Client: My target is a bacterial CheY-like chemotaxis protein, and I have a 78-residue minibinder for it.

Target sequence: MNTEETNADVLLVEDSLEDAELICRAMRKAGLGSRQHIARDGAEALDFLFPADSSKRSPPRLRLVLLDLKLPKVSGLEVLQRLKQDEHTRHFPVVVLTSSLEHVDVARCYALGVNSYLVKSMDPDHFSRTVQSAAKYWLQLNLALF

Starting design: KTLEEILREIFGDDFEIIDEDKIPLEEMEELAKRAKEIVESAKIKRPVDILLSDSEGDVYVFRFDENGKFKSVRKIEN

In silico complex, binder last:
Amino acid sequence: MNTEETNADVLLVEDSLEDAELICRAMRKAGLGSRQHIARDGAEALDFLFPADSSKRSPPRLRLVLLDLKLPKVSGLEVLQRLKQDEHTRHFPVVVLTSSLEHVDVARCYALGVNSYLVKSMDPDHFSRTVQSAAKYWLQLNLALF
Amino acid sequence: KTLEEILREIFGDDFEIIDEDKIPLEEMEELAKRAKEIVESAKIKRPVDILLSDSEGDVYVFRFDENGKFKSVRKIEN
């Protein structure tokens, strides 16, 4: 039986090691030194979010989920749907960071309850700035703006 | 056109532009129209913040109420 508690504040679901590193570095630049768990596909994400019965542990307490839609095994849309359907996880802020520009993907994500849908910039500096701003908003500023 | 005039043409009246001096006019018409399209096509029936980035990577928050009424825009500063 696994008795260790989850220490992560942020879940990053991203199959690209290069993009994951850029995102983590952007978070650090923003002063958001949150503890991060990285899932390389949707199946890893679901295993982290919804542990098997044999572990008998509470779901992680996440302050932010950064989610790519185009993932191997289990798609990001399925991960998003599961997150927003579950009573214990649906309040987690979910920011989609993806290369997809399809309007149907954007509308679908917002209908499912995503908090933000952001398109990855091909320019790393612009991508970094976008990640910093979005993470800062959902981790620190959202309550202050409302 | 001013930012207020652009937004009024898209959203109508009764909104707030927070820290307008920090919001460039470039791309704002396109971003505002996209925020409106998202709210309408997703048929969102809850208060929502639509975050959109411009070509420089700056992010803006377009806030809507539960009826899809635009309430405010702000640039997120790092």

How does the binder sit?

Consultant: All structures and outcomes here are computed, not measured, and each change in binding reflects how a structure-predicting model rates that variant's interface. Residues numbered above 100 are the target's, and the rest are the binder's.

The binder's second helix and the following loop gather I38, A42 and I44 around target Y110. Its sheet lies against a target helix, with V59 on T130 and S133, and D49, L51, V61 and R63 around Y137. The backbone from S55 to G57 hydrogen-bonds to H126, R129 and T130, while the tail runs past S133 and K136. Each variant is compared with the template, the best design so far, which for now is this one.

Client: What do D49L and S55L do?

Consultant: They are expected to hurt. Binder D49 hydrogen-bonds to target Y137 and N142, which leucine cannot do. L49 still packs against Y137, but loses F146, and R63's bond to Y137 goes too. Position 55 keeps its backbone bond to H126, so the polar losses around 49 are the likelier cause.

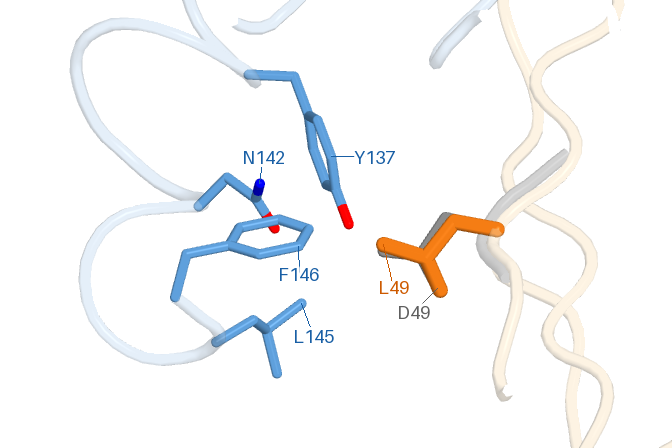
D49L beside target Y137, N142 and F146, with the old side chain gray, the new one orange and the target's residues blue. Only one of the repeated predictions is pictured each time, with dashes for its possible hydrogen bonds; some don't hold up in repeat predictions, and the text doesn't count them.

Client: And L51I with D58N?

Consultant: That pair comes out behind in the prediction. On the binder's first strand, I51 keeps S116, Y137 and W138 and adds a backbone bond to Y110, but loses A134. N58, being uncharged, gives up the salt bridge to R129, and D49 loses its bond to N142. Either substitution could be responsible.

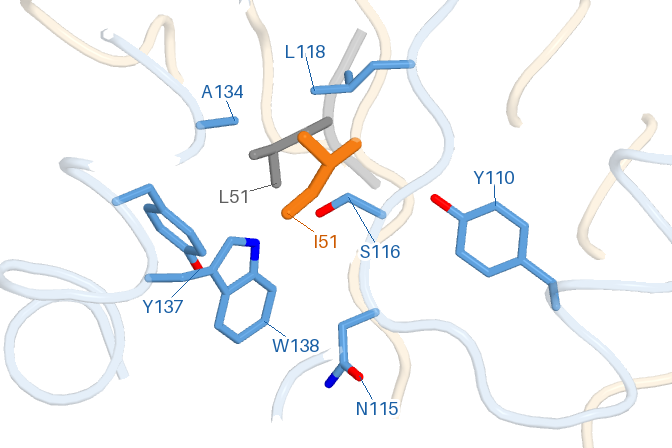
L51I among target S116, A134, Y137 and W138.

Client: What about D58N with N78L?

Consultant: This variant is expected to help, and it becomes the template. The salt bridge to R129 again disappears. At the binder's tip, N78's hydrogen bonding to S133 gives way to leucine packing along R129, Q132 and S133. Long polar side chains have carbon stretches that a leucine can cover, which plausibly outweighs the lost bonds, though N78L is not isolated here.

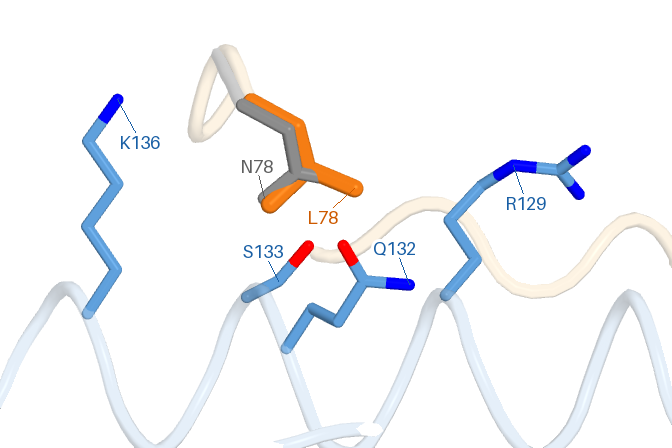
N78L beside target R129, Q132 and S133.

Client: How do R34E and I44W fare?

Consultant: The prediction puts them behind. Binder position 34 only grazes V106 with either charge. W44 rests on Y110 as isoleucine does, so the larger ring finds no new partner, and A42 loses its own contact with Y110. The tryptophan may be crowding that cluster.

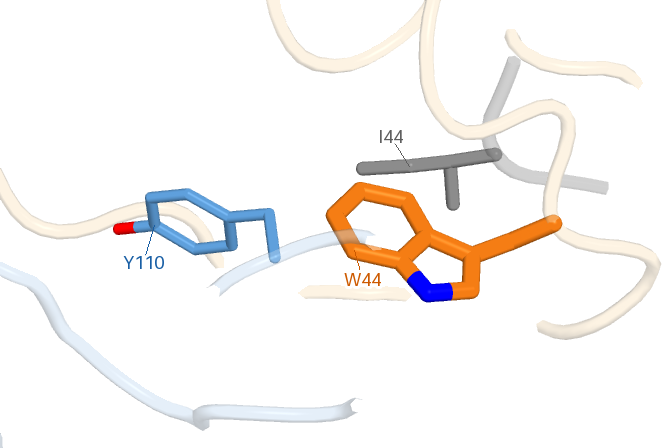
I44W next to target Y110.

Client: Suppose I combine P47I, L51H, N58I and I76G.

Consultant: Expect that to hurt badly, with no reliable binding arrangement predicted. In the template, L51 lies against S116, Y137 and W138, and I76 against S133 and Y137. A polar histidine and a glycine would weaken that hydrophobic cover, whereas positions 47 and 58 have little contact to lose. The blame cannot be assigned to any one substitution.

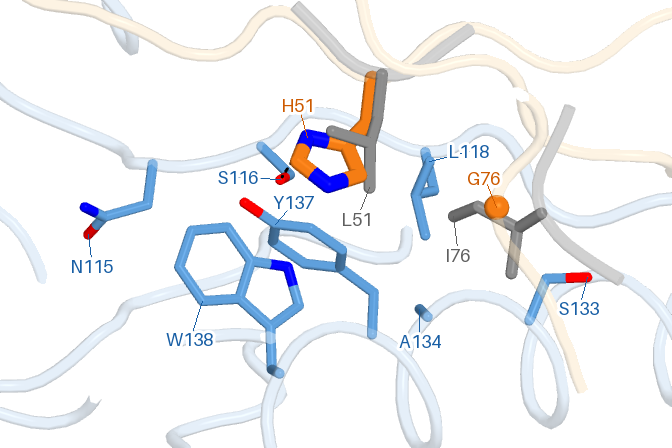
L51H and I76G with target S116, S133, Y137 and W138.

Client: And I38V, A42L, L51A and I76V?

Consultant: They come out far behind, and the model cannot place the binder with confidence. V38 shortens a side chain that covers V106 and Y110, L42 adds bulk beside Y110, and positions 51 and 76 both shrink beside Y137. Disturbing both tyrosine patches together may be too much.

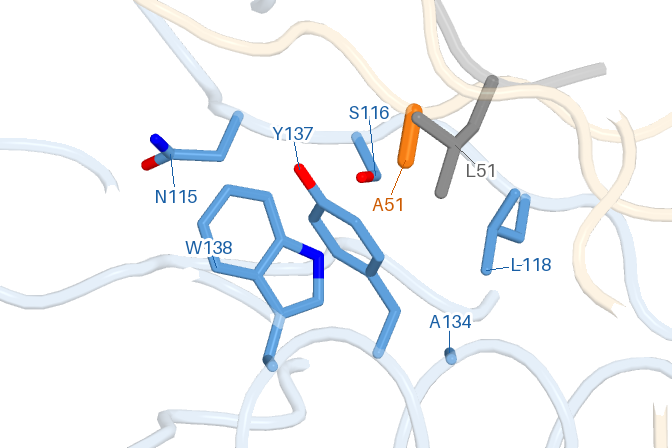
L51A among target S116, Y137 and W138.

Client: What happens with V59G and R63E?

Consultant: They are expected to hurt considerably. Both sit on the binder's second strand. Glycine removes the valine's packing on T130 and nearly all of it on S133, and it generally makes strands less stable. E63 has no lasting contact where arginine bonds to Y137. Nearby, G57 loses some of its bonding to T130, and L51 trades W138 for L118, suggesting that the sheet shifts.

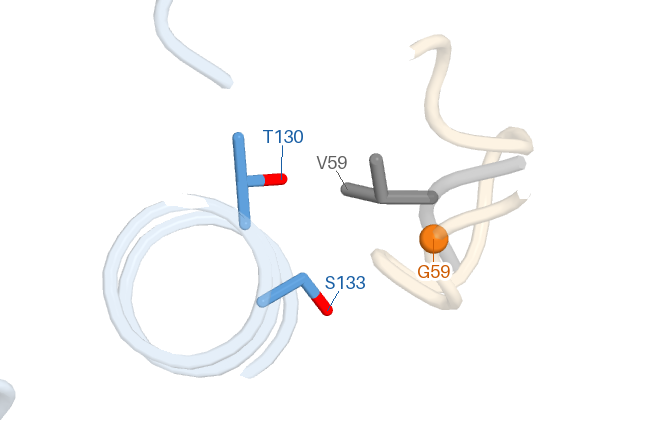
V59G facing target T130 and S133.

Client: How about R34N, E37V, I38E and L78F?

Consultant: That set falls far behind in the prediction, without a dependable pose. Binder positions 34 and 37 contribute little contact in the template. I38E puts a charge where a hydrophobic side chain covers V106 and Y110, making it my main suspect. F78 might also fit poorly along R129, Q132 and S133, but the effects cannot be separated.

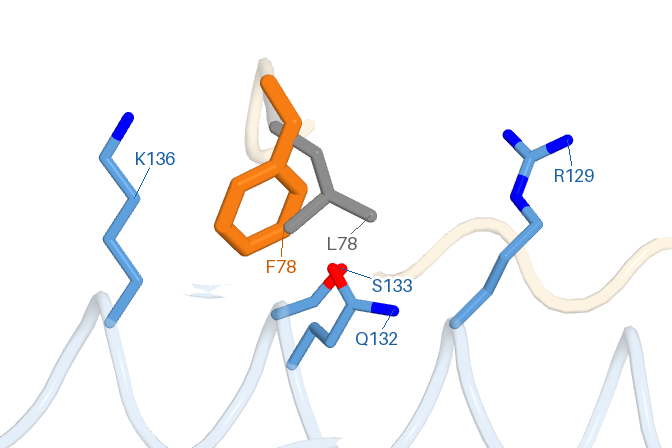
L78F beside target R129, Q132 and S133.

Client: What do you make of L51Y with G57Q?

Consultant: These are expected to hurt a great deal, and no convincing complex emerges. Tyrosine needs more room than leucine among S116, Y137 and W138. Glutamine adds a side chain where G57's backbone bonds directly to T130. Crowding at either spot could explain it.

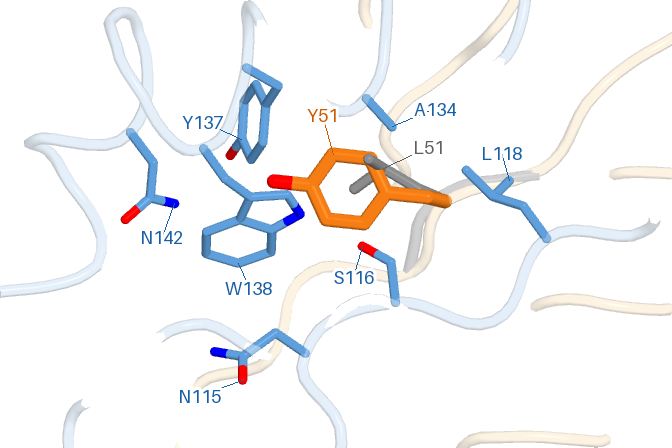
L51Y laid onto the earlier design's pose, among target S116, Y137 and W138.

Client: And R34I, L52V, E56K and L78N?

Consultant: The combination comes out well behind. I34 picks up target L101, V52 skims L118 as leucine does, and K56 adds packing on H126 while keeping the backbone bond to R129. However, N78 swaps the leucine's packing back for hydrogen bonding to S133, and the D49–N142 and R63–Y137 bonds vanish. The reversal fits a preference for leucine at 78, without proving it.

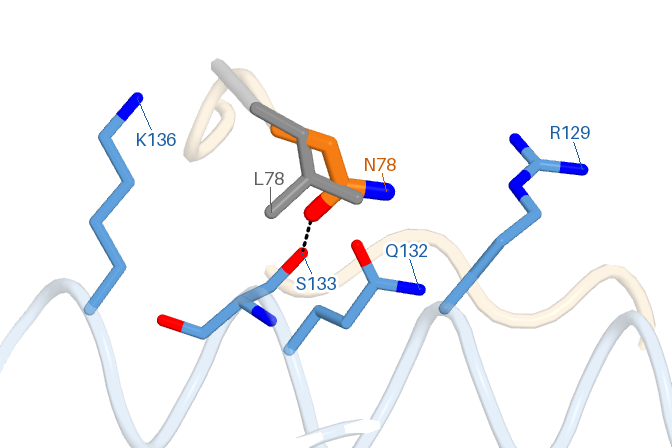
L78N beside target R129, Q132 and S133.

Client: What is the prediction for D49W and V59M?

Consultant: They are expected to hurt markedly. W49 still packs against Y137 but lacks the aspartate's hydrogen bonds. M59 reaches further than valine, adding L118 and A134, yet S55 loses its bond to H126, which D54 takes up, and G57 loses some bonding to T130. The extra bulk may displace that turn, so touching more residues need not mean fitting better.

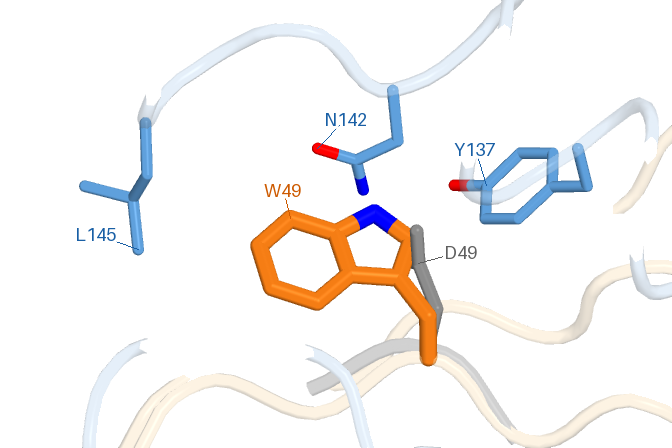
D49W near target Y137, N142 and L145.

Client: What about E56D alone?

Consultant: It comes out about level with the template, which stays. This binder loop residue bonds to R129 through its backbone, so a shorter acidic side chain can preserve the interaction. Contacts appear elsewhere, from R46 to G113 and V114 and from V48 to Y110, without any clear predicted benefit.

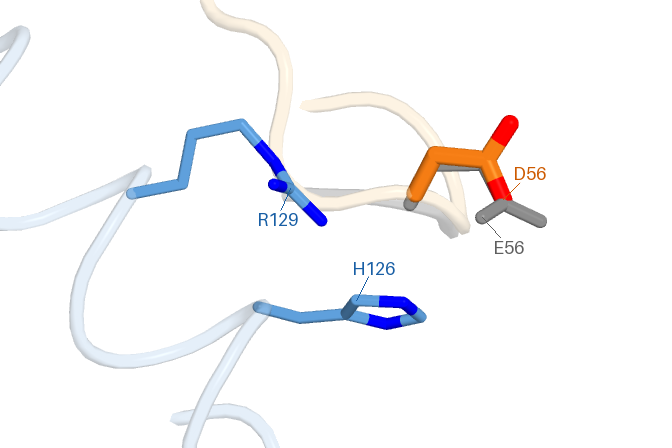
E56D near target H126 and R129.

Client: Take A42D, L52I, E77V and L78D together.

Consultant: Together they are expected to hurt. D42 leaves Y110 and merely brushes A111, and I50 loses Y110 as well. D78 forms a salt bridge with K136 but abandons the leucine's packing. Positions 52 and 77 interact much as before. Charges seem poor substitutes for nonpolar contact at 42 or 78, or both.

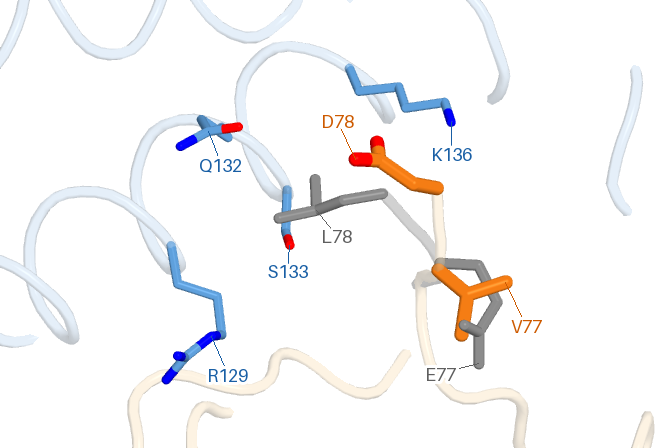
L78D and E77V beside target R129, S133 and K136.

Client: How do I44V and I76T compare?

Consultant: They land far behind in the prediction. The shorter V44 hardly reaches Y110. T76, smaller and more polar than isoleucine, keeps Y137 but loses S133, and neighbouring E77 loses its backbone bond to K136. D49's bond to N142 also goes. Small packing gains elsewhere apparently cannot make up for loosening both the loop and the tail.

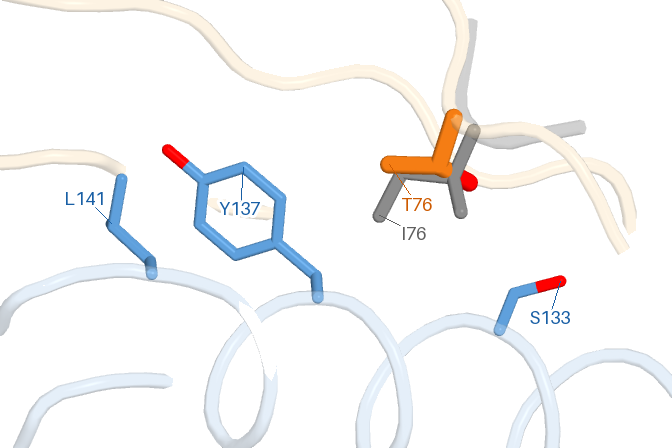
I76T near target S133 and Y137.

Client: And G57N by itself?

Consultant: That single substitution is expected to hurt severely. Binder G57 hydrogen-bonds to target T130, including backbone to backbone. Asparagine loses all of that and engages H126 instead, while S55 loses its bond to H126 and V59 comes off T130. Having no side chain probably lets glycine take the shape and close approach this turn needs.

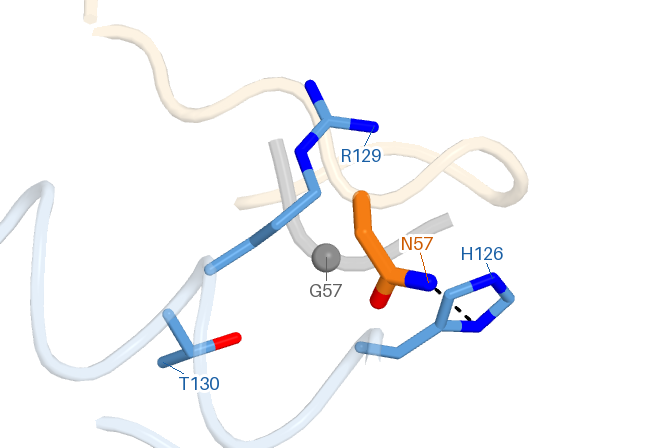
G57N beside target H126, R129 and T130.

Client: What about R74K with I76V?

Consultant: The prediction is essentially unchanged, so the template stays. On the binder's third strand, R74 has no lasting contact, and lysine only grazes Y137. V76 retains the packing on S133 and Y137. Valine is close to threonine in shape but has no hydroxyl, which suggests that nonpolar character matters more here than length.

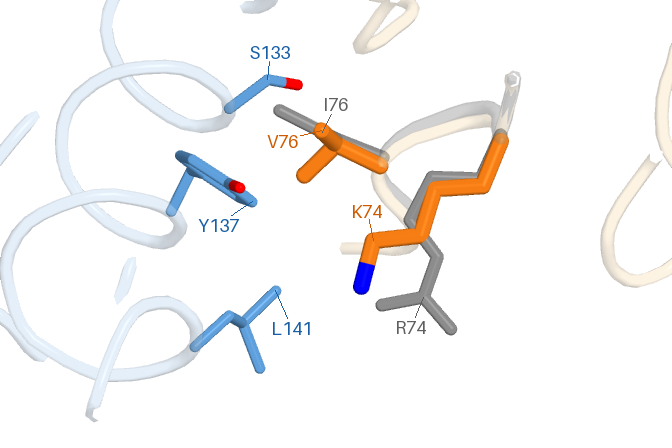
I76V and R74K near target S133 and Y137.

Client: Consider E37K, D49I, S55A and L78D.

Consultant: They are expected to hurt greatly, leaving no trustworthy pose to inspect. I49 cannot make the aspartate's hydrogen bonds to Y137 and N142, and D78 replaces a packing leucine with a charge. E37 has no regular contact in the template, and S55 bonds through its backbone, so I suspect 49 and 78 more.

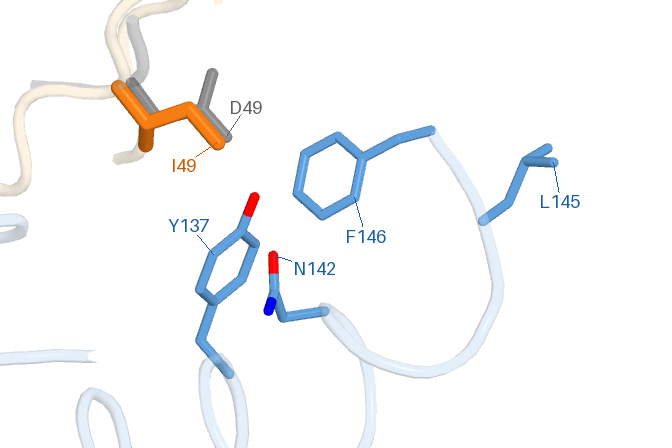
D49I near target Y137, N142 and F146.

Client: And K1M, S53N, R74F and I76V?

Consultant: This variant comes out ahead and becomes the template. Binder S53 hardly meets the target, whereas N53 packs against L118 and T130 and hydrogen-bonds to T130 and the V119 backbone. Its amide seems long enough to reach partners that serine misses. F74 lays an aromatic ring against Y137, while V76 moves from Y137 to K136 and keeps S133. Position 1 stays clear of the target, and D49 loses its bond to N142. N53 and F74 are the likeliest contributors, though neither is isolated.

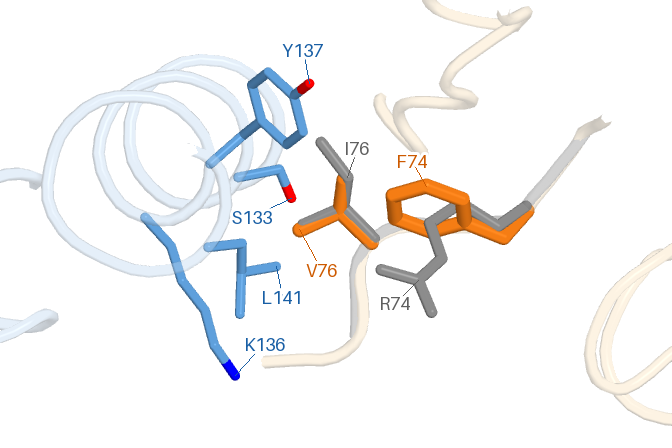
I76V and R74F beside target S133, K136 and Y137.

Client: What does L52V do alone?

Consultant: It is expected to help, and it is carried forward. Leucine only brushes Y117 and L118, valine only brushes L118, and L51 loses W138, so the contacts do not explain the gain. Valine generally suits strands and might steady this one. L52V also appears in the earlier losing variant with L78N, which shows how a group can mask a potentially useful substitution.

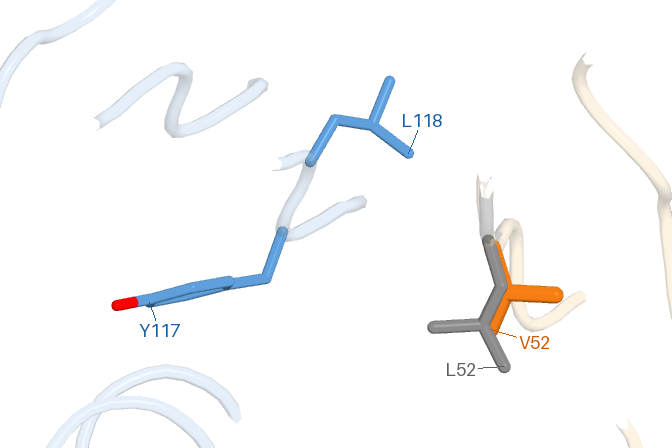
L52V near target Y117 and L118.

Client: Which design is best overall?

Consultant: That one. Carrying K1M, L52V, S53N, D58N, R74F, I76V and N78L, it comes out far ahead of the starting design in the prediction, with a confidently modelled interface.

Final design: MTLEEILREIFGDDFEIIDEDKIPLEEMEELAKRAKEIVESAKIKRPVDILVNDSEGNVYVFRFDENGKFKSVFKVEL

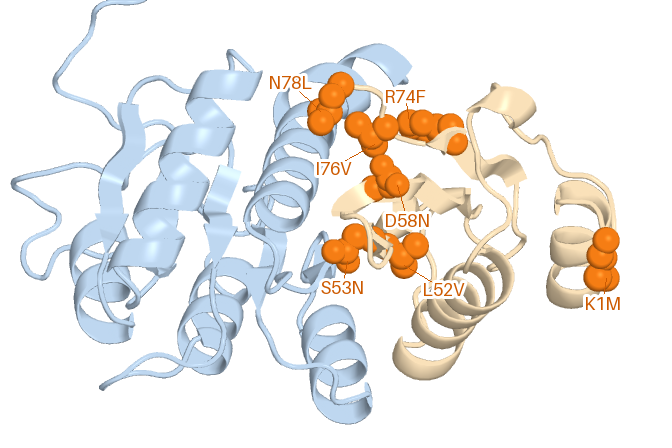
The whole final complex, with the target pale blue, the binder pale orange and side chains that differ from the start as orange spheres.

Client: So what does this target want from a binder?

Consultant: The predictions favor nonpolar cover for both tyrosines. Target Y110 takes binder I38, a small A42 and I50, while Y137 takes L51, V61 and an aromatic F74, alongside a hydrogen bond from D49. Along the target helix, they favor compact valines at 59 and 76 and leucine at 78. Valine is also preferred at 52, although it makes little contact.

The favored polar contacts are closely fitted: asparagine at 53 reaching V119 and T130, and backbone bonds from residues 55 to 57 and from 77. Glycine at 57 has the most direct support, while 56 accepts either acidic residue. The salt bridge from 58 to R129 appears dispensable.

Avoid a side chain at 57. With less certainty, since these substitutions come in groups, avoid replacing D49 with a hydrophobic residue, changing the size of 44, 51 or 59, reshaping L51 to isoleucine, reversing the charge at 63, or putting polar or charged side chains at 38, 42, 76 and 78.